# Side-chain substitutions in a nanobody against thioredoxin

A tryptophan sits just ahead of the redox-active cysteine pair in thioredoxin from Chlamydiota, the target of this nanobody.

Target sequence: MSEFIKEILEDDFDKETRQGTMLIDFFADWCGPCRQLTPILEEVAKEVKEVNFIKINIDAAQTVAARLEITSIPTLVLLKDGKEVDRVVGLIEADDLKTFLAKA

Starting nanobody: QVQLQESGGGLVQAGGSLRLSCAASGSTSSIVATDWDRQAPGKQRELVATILSDGRTKYADSVKGRFTISRDNAKNTVYLQMNSLKPEDTAVYYCNALAEENPYYASFYWGQGTQVTVSS

The predicted pose of the binder on its target:
Amino acid sequence: MSEFIKEILEDDFDKETRQGTMLIDFFADWCGPCRQLTPILEEVAKEVKEVNFIKINIDAAQTVAARLEITSIPTLVLLKDGKEVDRVVGLIEADDLKTFLAKA
Amino acid sequence: QVQLQESGGGLVQAGGSLRLSCAASGSTSSIVATDWDRQAPGKQRELVATILSDGRTKYADSVKGRFTISRDNAKNTVYLQMNSLKPEDTAVYYCNALAEENPYYASFYWGQGTQVTVSS
Repeated sequence: MSEFIKEILEDDFDKETRQGTMLIDFFADWCGPCRQLTPILEEVAKEVKEVNFIKINIDAAQTVAARLEITSIPTLVLLKDGKEVDRVVGLIEADDLKTFLAKA
Repeated sequence: QVQLQESGGGLVQAGGSLRLSCAASGSTSSIVATDWDRQAPGKQRELVATILSDGRTKYADSVKGRFTISRDNAKNTVYLQMNSLKPEDTAVYYCNALAEENPYYASFYWGQGTQVTVSS
């Protein structure tokens, strides 16, 4: 488990995402692009400390995934105080991710 | 694009067996994982079993030893053999496939669900 990205479970989703600036990585096991994204998220998390980086495995979070209409992975959802600011589908490079995070 | 069609659900007595089928069509060569999920009334959807394109399988603890997921590549069909059924297995069972159609993301495709009812 990464020291910069917190993995959360479905039952804790609403509680964990209610406050603050959150970047949520929706992923699944055996997803090639998801594995490629992880080191990029870790690199950016070290630099962008005001954003809380979390991830959730949608194979174990089908209800949340359906509620947020996650149909492709990886999907990055940016929340501010529980409200969605924007989202990105797919592998993204570090500089573009930093630009995306600035939207919050 | 991948289309999924489930079949094989129904009513069965406790201790009985059913075999669910999930037939895939379209760009089936891009599928890297196929799951069976289930959702009982008033409960969250849960993963039951997964089969990877390389043949590896995973099972929820609640079904280990009773359910078997398998794949017939010639028919592009994934099966869930359910033995020793219990009333607790009553749910709508969904298949879904994860397809890597490009190097940037993978997409999920869903079937319509099939009802399994296990009576005492």

That tryptophan is target W30. Numbering runs sequentially along each chain, without an antibody scheme. All structures and outcomes here are computed, with no assay behind them. Each round alters the incumbent, the best design so far, and is compared with it.

## Round 1: A to T at position 106, F to Y at position 108

Is this CDR3 variant predicted to be the better binder? No, far worse. T106 keeps the backbone hydrogen bond to target I73 and adds contact with target C31. Y108 gains hydrogen bonds to target D59 and Q62 but leaves I73, while binder E100 loses target P33. Neither substitution can be blamed individually from this round, and the starting design stays.

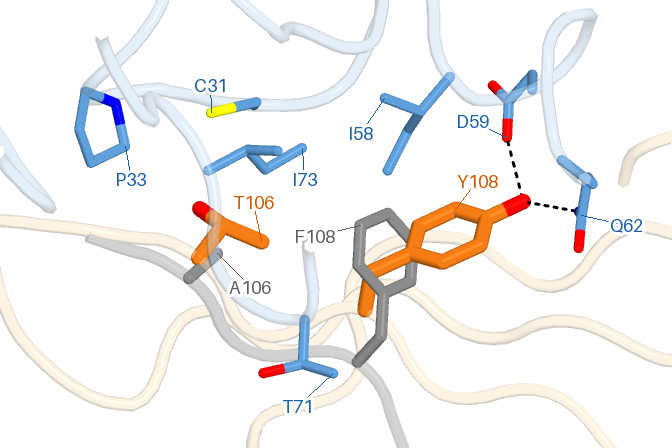
A to T at 106 and F to Y at 108 near target C31, D59 and I73, with old side chains gray, new ones orange and target residues blue. Here and below, any dashes link polar atoms that lie close in one sampled model; a bond that most other predictions lack is treated as absent in the text.

## Round 2: D to Q at position 35, L to I at position 52

Which way does predicted affinity move with this pair? Upward, and both substitutions are carried forward. In CDR1, D35 holds a negative charge near target D59, whereas neutral Q35 hydrogen-bonds to it. In CDR2, I52 rests against target W30 as leucine does. Relief of repulsion is the likeliest explanation, although the substitutions are not tested separately.

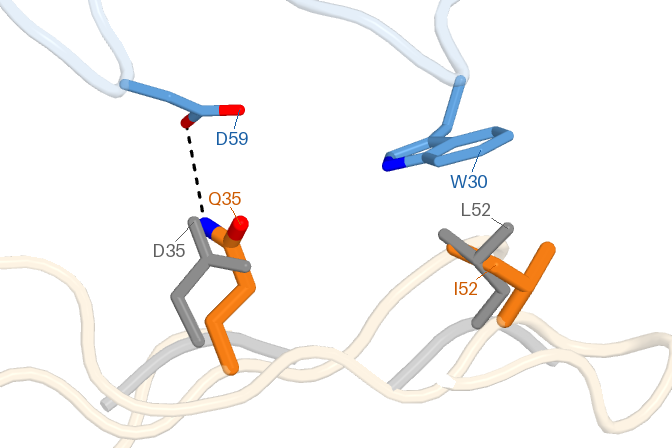
D to Q at 35 and L to I at 52, with target W30 and D59.

## Round 3: Y to M at position 104, A to P at position 106

Would this variant be expected to lose grip on the target? Yes, severely, so it is discarded. In the incumbent, these CDR3 residues form backbone hydrogen bonds with target L91 and I73, respectively. The variant cannot be placed reliably, leaving its contacts unknown. Proline lacks a backbone NH and could disrupt such pairing, but methionine may contribute too.

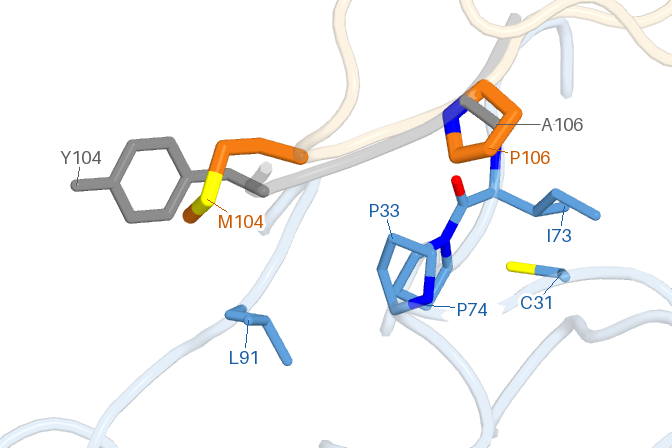
Y to M at 104 and A to P at 106, with target I73, P74 and L91.

## Round 4: T to V at position 50, I to M at position 52

Does this CDR2 variant retain less predicted affinity than the incumbent? Yes, it retains less and is dropped. V50 only grazes target W30, like threonine, and M52 still lies against that ring. However, binder Q35 loses its hydrogen bond to target D59, suggesting that the pair disturbs its neighbours.

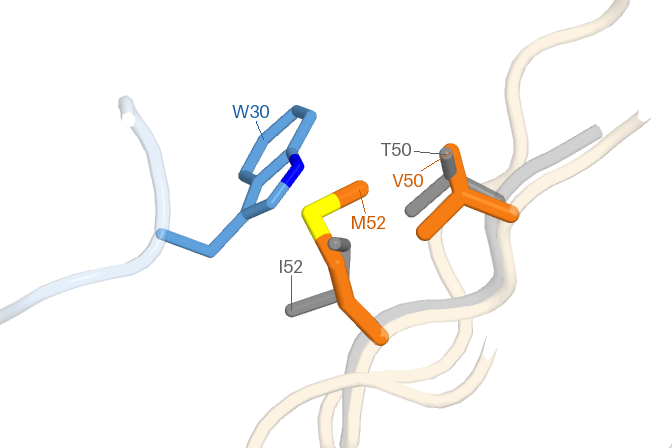
T to V at 50 and I to M at 52 beside target W30.

## Round 5: F to Y at position 108

Is this substitution alone a good or a bad idea? Good: predicted affinity rises, and Y108 joins the incumbent. Tyrosine keeps phenylalanine's contacts with target I58 and I73 and its backbone bond to T71, while adding a hydrogen bond to D59. Binder T50 and L98 also settle against target W30.

The hydroxyl seems to suit a hydrophobic patch with an acidic edge. This casts suspicion on T106 in round 1, although that design also differs at positions 35 and 52.

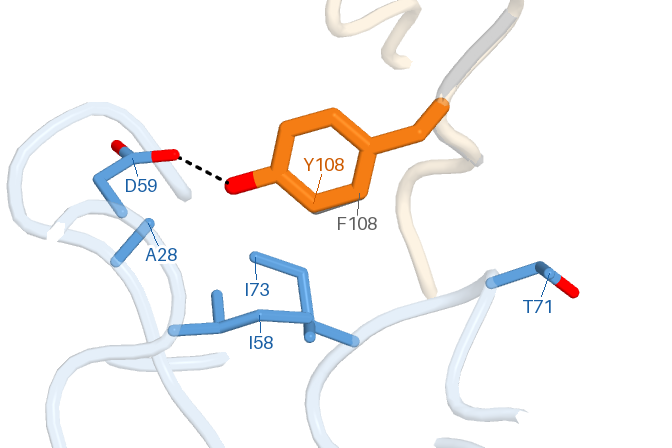
F to Y at 108, with target I58, D59, T71 and I73.

## Round 6: Y to R at position 108

Is the arginine variant predicted to bind better? No, worse, so tyrosine stays. R108 forms a salt bridge with target D59 but gives up I58 and I73, and binder T50 and L98 come away from target W30. Charge pairing apparently cannot repay the lost hydrophobic contact.

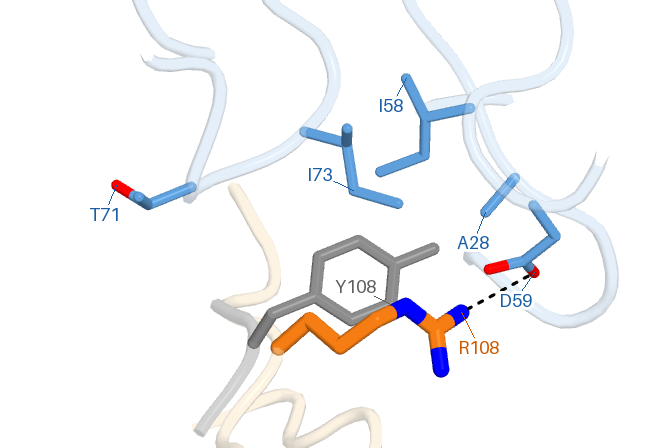
Y to R at 108, with target I58, D59 and I73.

## Round 7: T to G at position 50, A to G at position 106

Where does computed affinity go with these glycines? Down, and neither is kept. G50 hardly reaches target W30, though G106 preserves the backbone bond to target I73. Binder K58 gains a salt bridge to target D59, but binder Q35 and D37 lose their hydrogen bonds to D59 and Q62. Reduced packing and a more flexible backbone are both plausible costs.

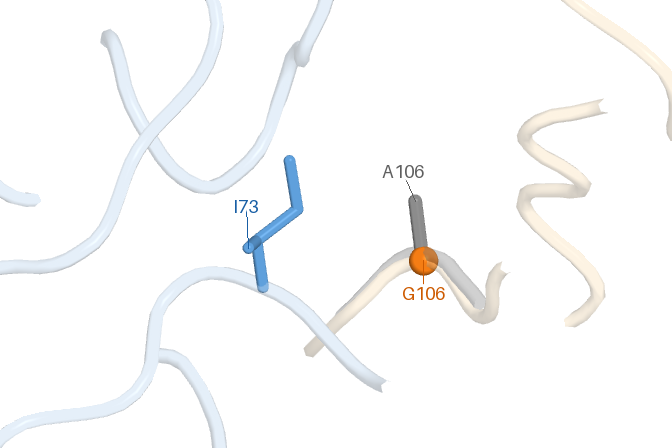
A to G at 106 beside target I73.

## Round 8: E to A at position 100

Would alanine here loosen the modelled grip? No, it stays about the same, and the incumbent stands. E100 in CDR3 leans on target P33, whereas alanine makes no lasting contact. That interaction therefore seems to contribute little.

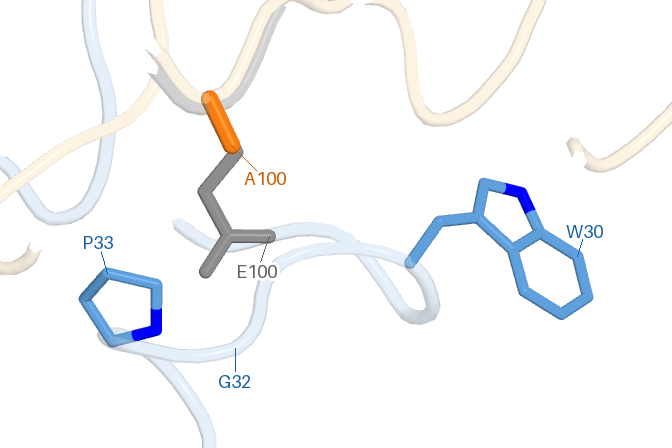
E to A at 100, with target G32 and P33.

## Round 9: E to Q at position 100, Y to W at position 108

Is this variant predicted to retain less affinity? Yes, far less, and it is set aside. Q100 still meets target P33. W108 keeps target I58 and the T71 backbone bond but loses I73 and the D59 hydrogen bond, which binder Q35 also forfeits. Since position 100 tolerates alanine, the bulkier ring is the likelier cause.

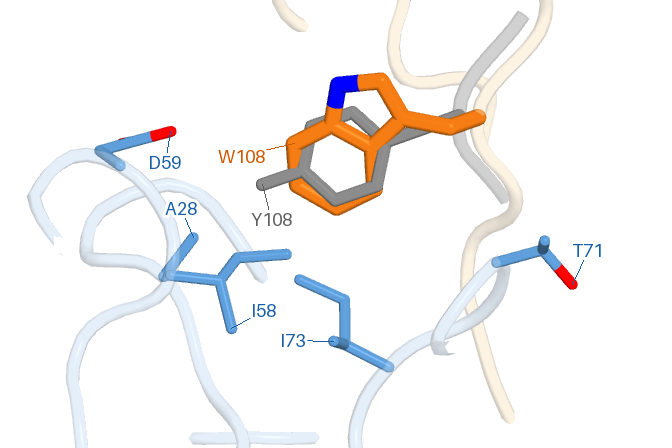
Y to W at 108, with target I58, D59 and I73.

## Round 10: Y to W at position 105

Is tryptophan here a good or a bad idea? Neither: predicted binding holds steady, and tyrosine remains. This CDR3 side chain shifts from target S72 and V89 to V89 and G90, apparently trading one surface for a comparable one.

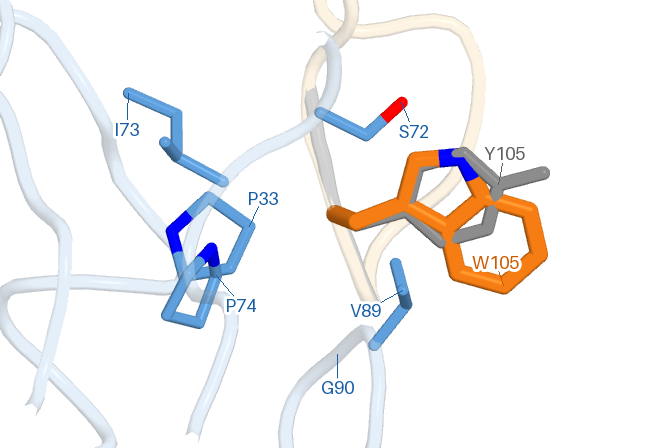
Y to W at 105, with target S72, V89 and G90.

## Round 11: V to W at position 32, E to H at position 100

Does this pair make a better predicted binder? No, a much worse one, which is discarded. In CDR1, W32 extends valine's contact with target W30 to C31 and G32, while H100 stays against P33. Binder D37 loses its hydrogen bond to target Q62. Extra bulk may shift the nanobody, but the contacts do not clearly explain so large a fall.

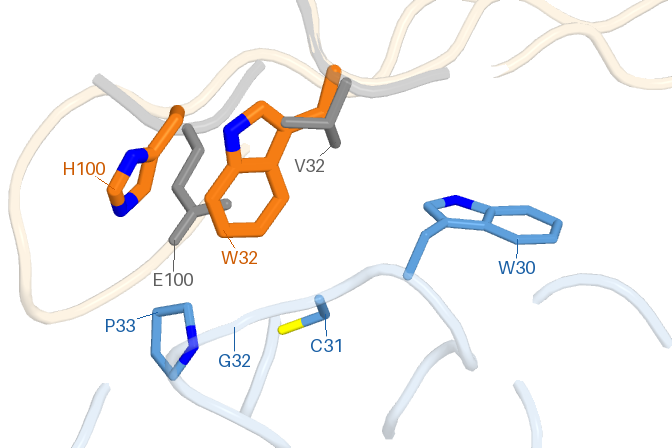
V to W at 32 and E to H at 100, with target W30, C31, G32 and P33.

## Round 12: Y to H at position 104

Which way does histidine move predicted affinity? Essentially nowhere, so the incumbent is unchanged. Both residues form the backbone hydrogen bond to target L91, an interaction that needs no particular ring.

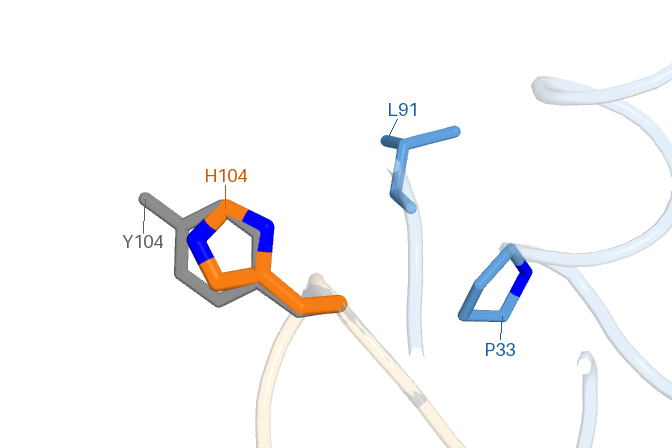
Y to H at 104, with target P33 and L91.

## Round 13: N to L at position 102

Would leucine be expected to weaken the grip? Yes, the grip loosens, and asparagine stays. N102 in CDR3 only brushes target P33, whereas L102 sits against it and binder E100 loses that contact. Because the E100 contact looks dispensable in round 8, this exchange does not readily explain the decline.

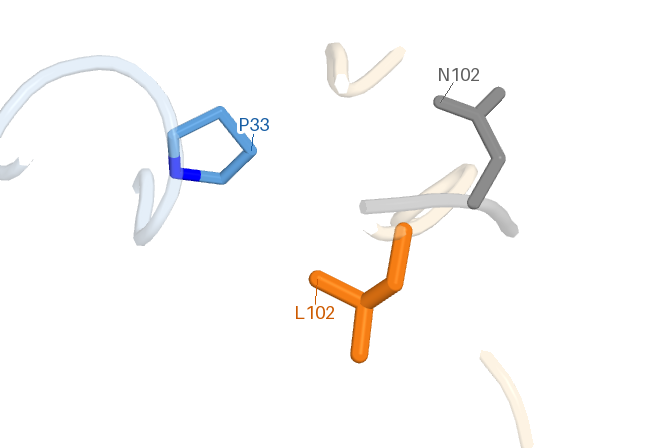
N to L at 102 beside target P33.

## Round 14: A to L at position 33, T to Y at position 50

Does this variant keep less computed affinity than the incumbent? Yes, much less, and it is dropped. L33 in CDR1 touches target W30 as alanine does, but Y50 scarcely reaches it despite its size. Binder R56 gains W30, while binder L98, Q35 and R45 lose target W30, D59 and Q62, respectively. Crowding is a reasonable inference, from either substitution or both.

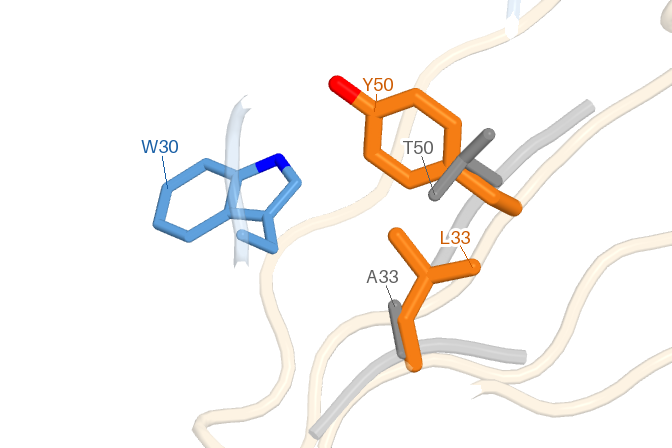
A to L at 33 and T to Y at 50 beside target W30.

## Round 15: L to F at position 98

Is phenylalanine here a good or a bad idea? Bad: predicted binding drops, so leucine stays. L98 in CDR3 nestles among target W30, C31 and I73, and F98 exchanges C31 for I58. New contacts appear elsewhere, but binder T50 leaves target W30 and binder S107 loses its hydrogen bond to target S72. The rigid ring probably fits this space less well.

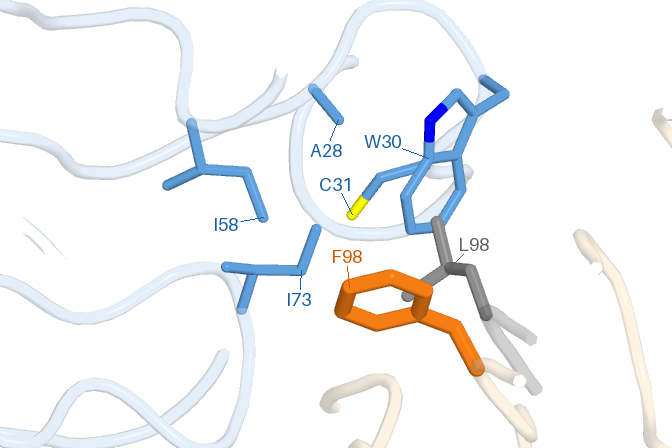
L to F at 98, with target W30, C31, I58 and I73.

## Round 16: Y to F at position 105

Is this variant predicted to be the better binder? No, it is comparable, and the incumbent stays. Both rings lie against target S72 and V89, so the hydroxyl appears unnecessary here.

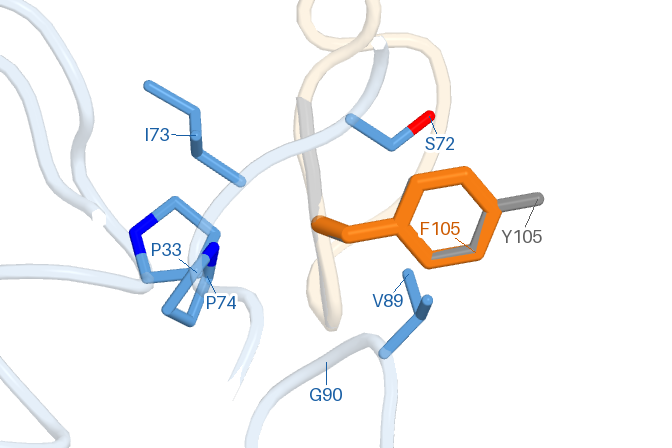
Y to F at 105, with target S72 and V89.

## Round 17: I to F at position 52, Y to R at position 108

How does predicted affinity respond to this pair? It falls sharply, and neither substitution is kept. F52 maintains contact with target W30, while R108 again trades target I58 and I73 for a salt bridge to D59. Binder T50 and R45 lose target W30 and Q62, respectively. Arginine alone is already unfavorable, and the steeper fall suggests that F52 adds to the cost.

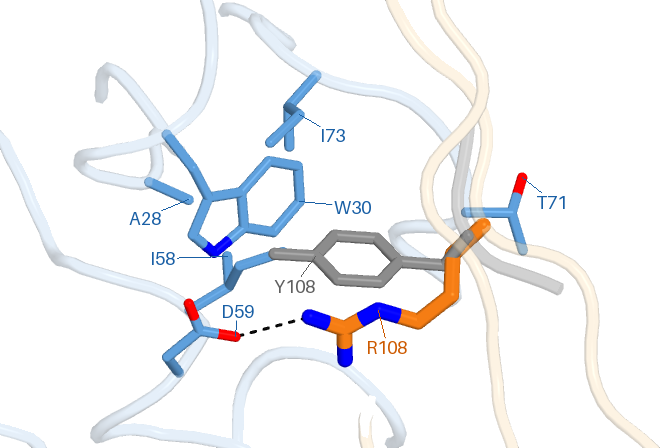
Y to R at 108, with target I58, D59 and I73.

## The resulting design

The best design comes from round 5, carrying D to Q at position 35, L to I at position 52 and F to Y at position 108. It is predicted to bind far better than the start, with a confidently modelled interface.

Final nanobody: QVQLQESGGGLVQAGGSLRLSCAASGSTSSIVATQWDRQAPGKQRELVATIISDGRTKYADSVKGRFTISRDNAKNTVYLQMNSLKPEDTAVYYCNALAEENPYYASYYWGQGTQVTVSS

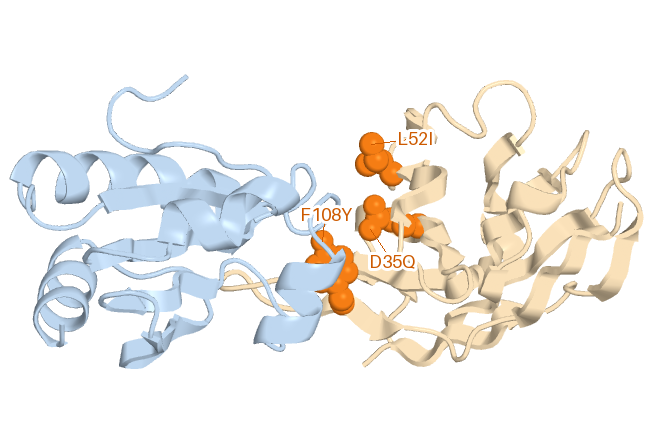
The final complex, with the target pale blue, the binder pale orange and side chains that differ from the start as orange spheres.

## What this target wants from a binder

The predictions favor modest side chains around target W30, supplied by binder V32, A33, T50, I52 and L98. Enlarging these fares poorly, though only position 98 is tested alone. Beside target D59 they favor neutral hydrogen-bond donors: Q35 in place of an acid, and Y108, whose ring also covers target I58 and I73. Binder framework residues D37 and R45 meet target Q62.

CDR3 holds target L91, I73 and T71 through backbone bonds from positions 104, 106 and 108. Alanine remains the safest choice at 106, since every variant replacing it fares worse, always alongside another substitution. Position 105 accepts Y, F or W, 104 accepts histidine, and 100 accepts alanine. The predictions argue against leucine at 102, extra bulk around W30, and giving up the tyrosine ring at 108 for a salt bridge.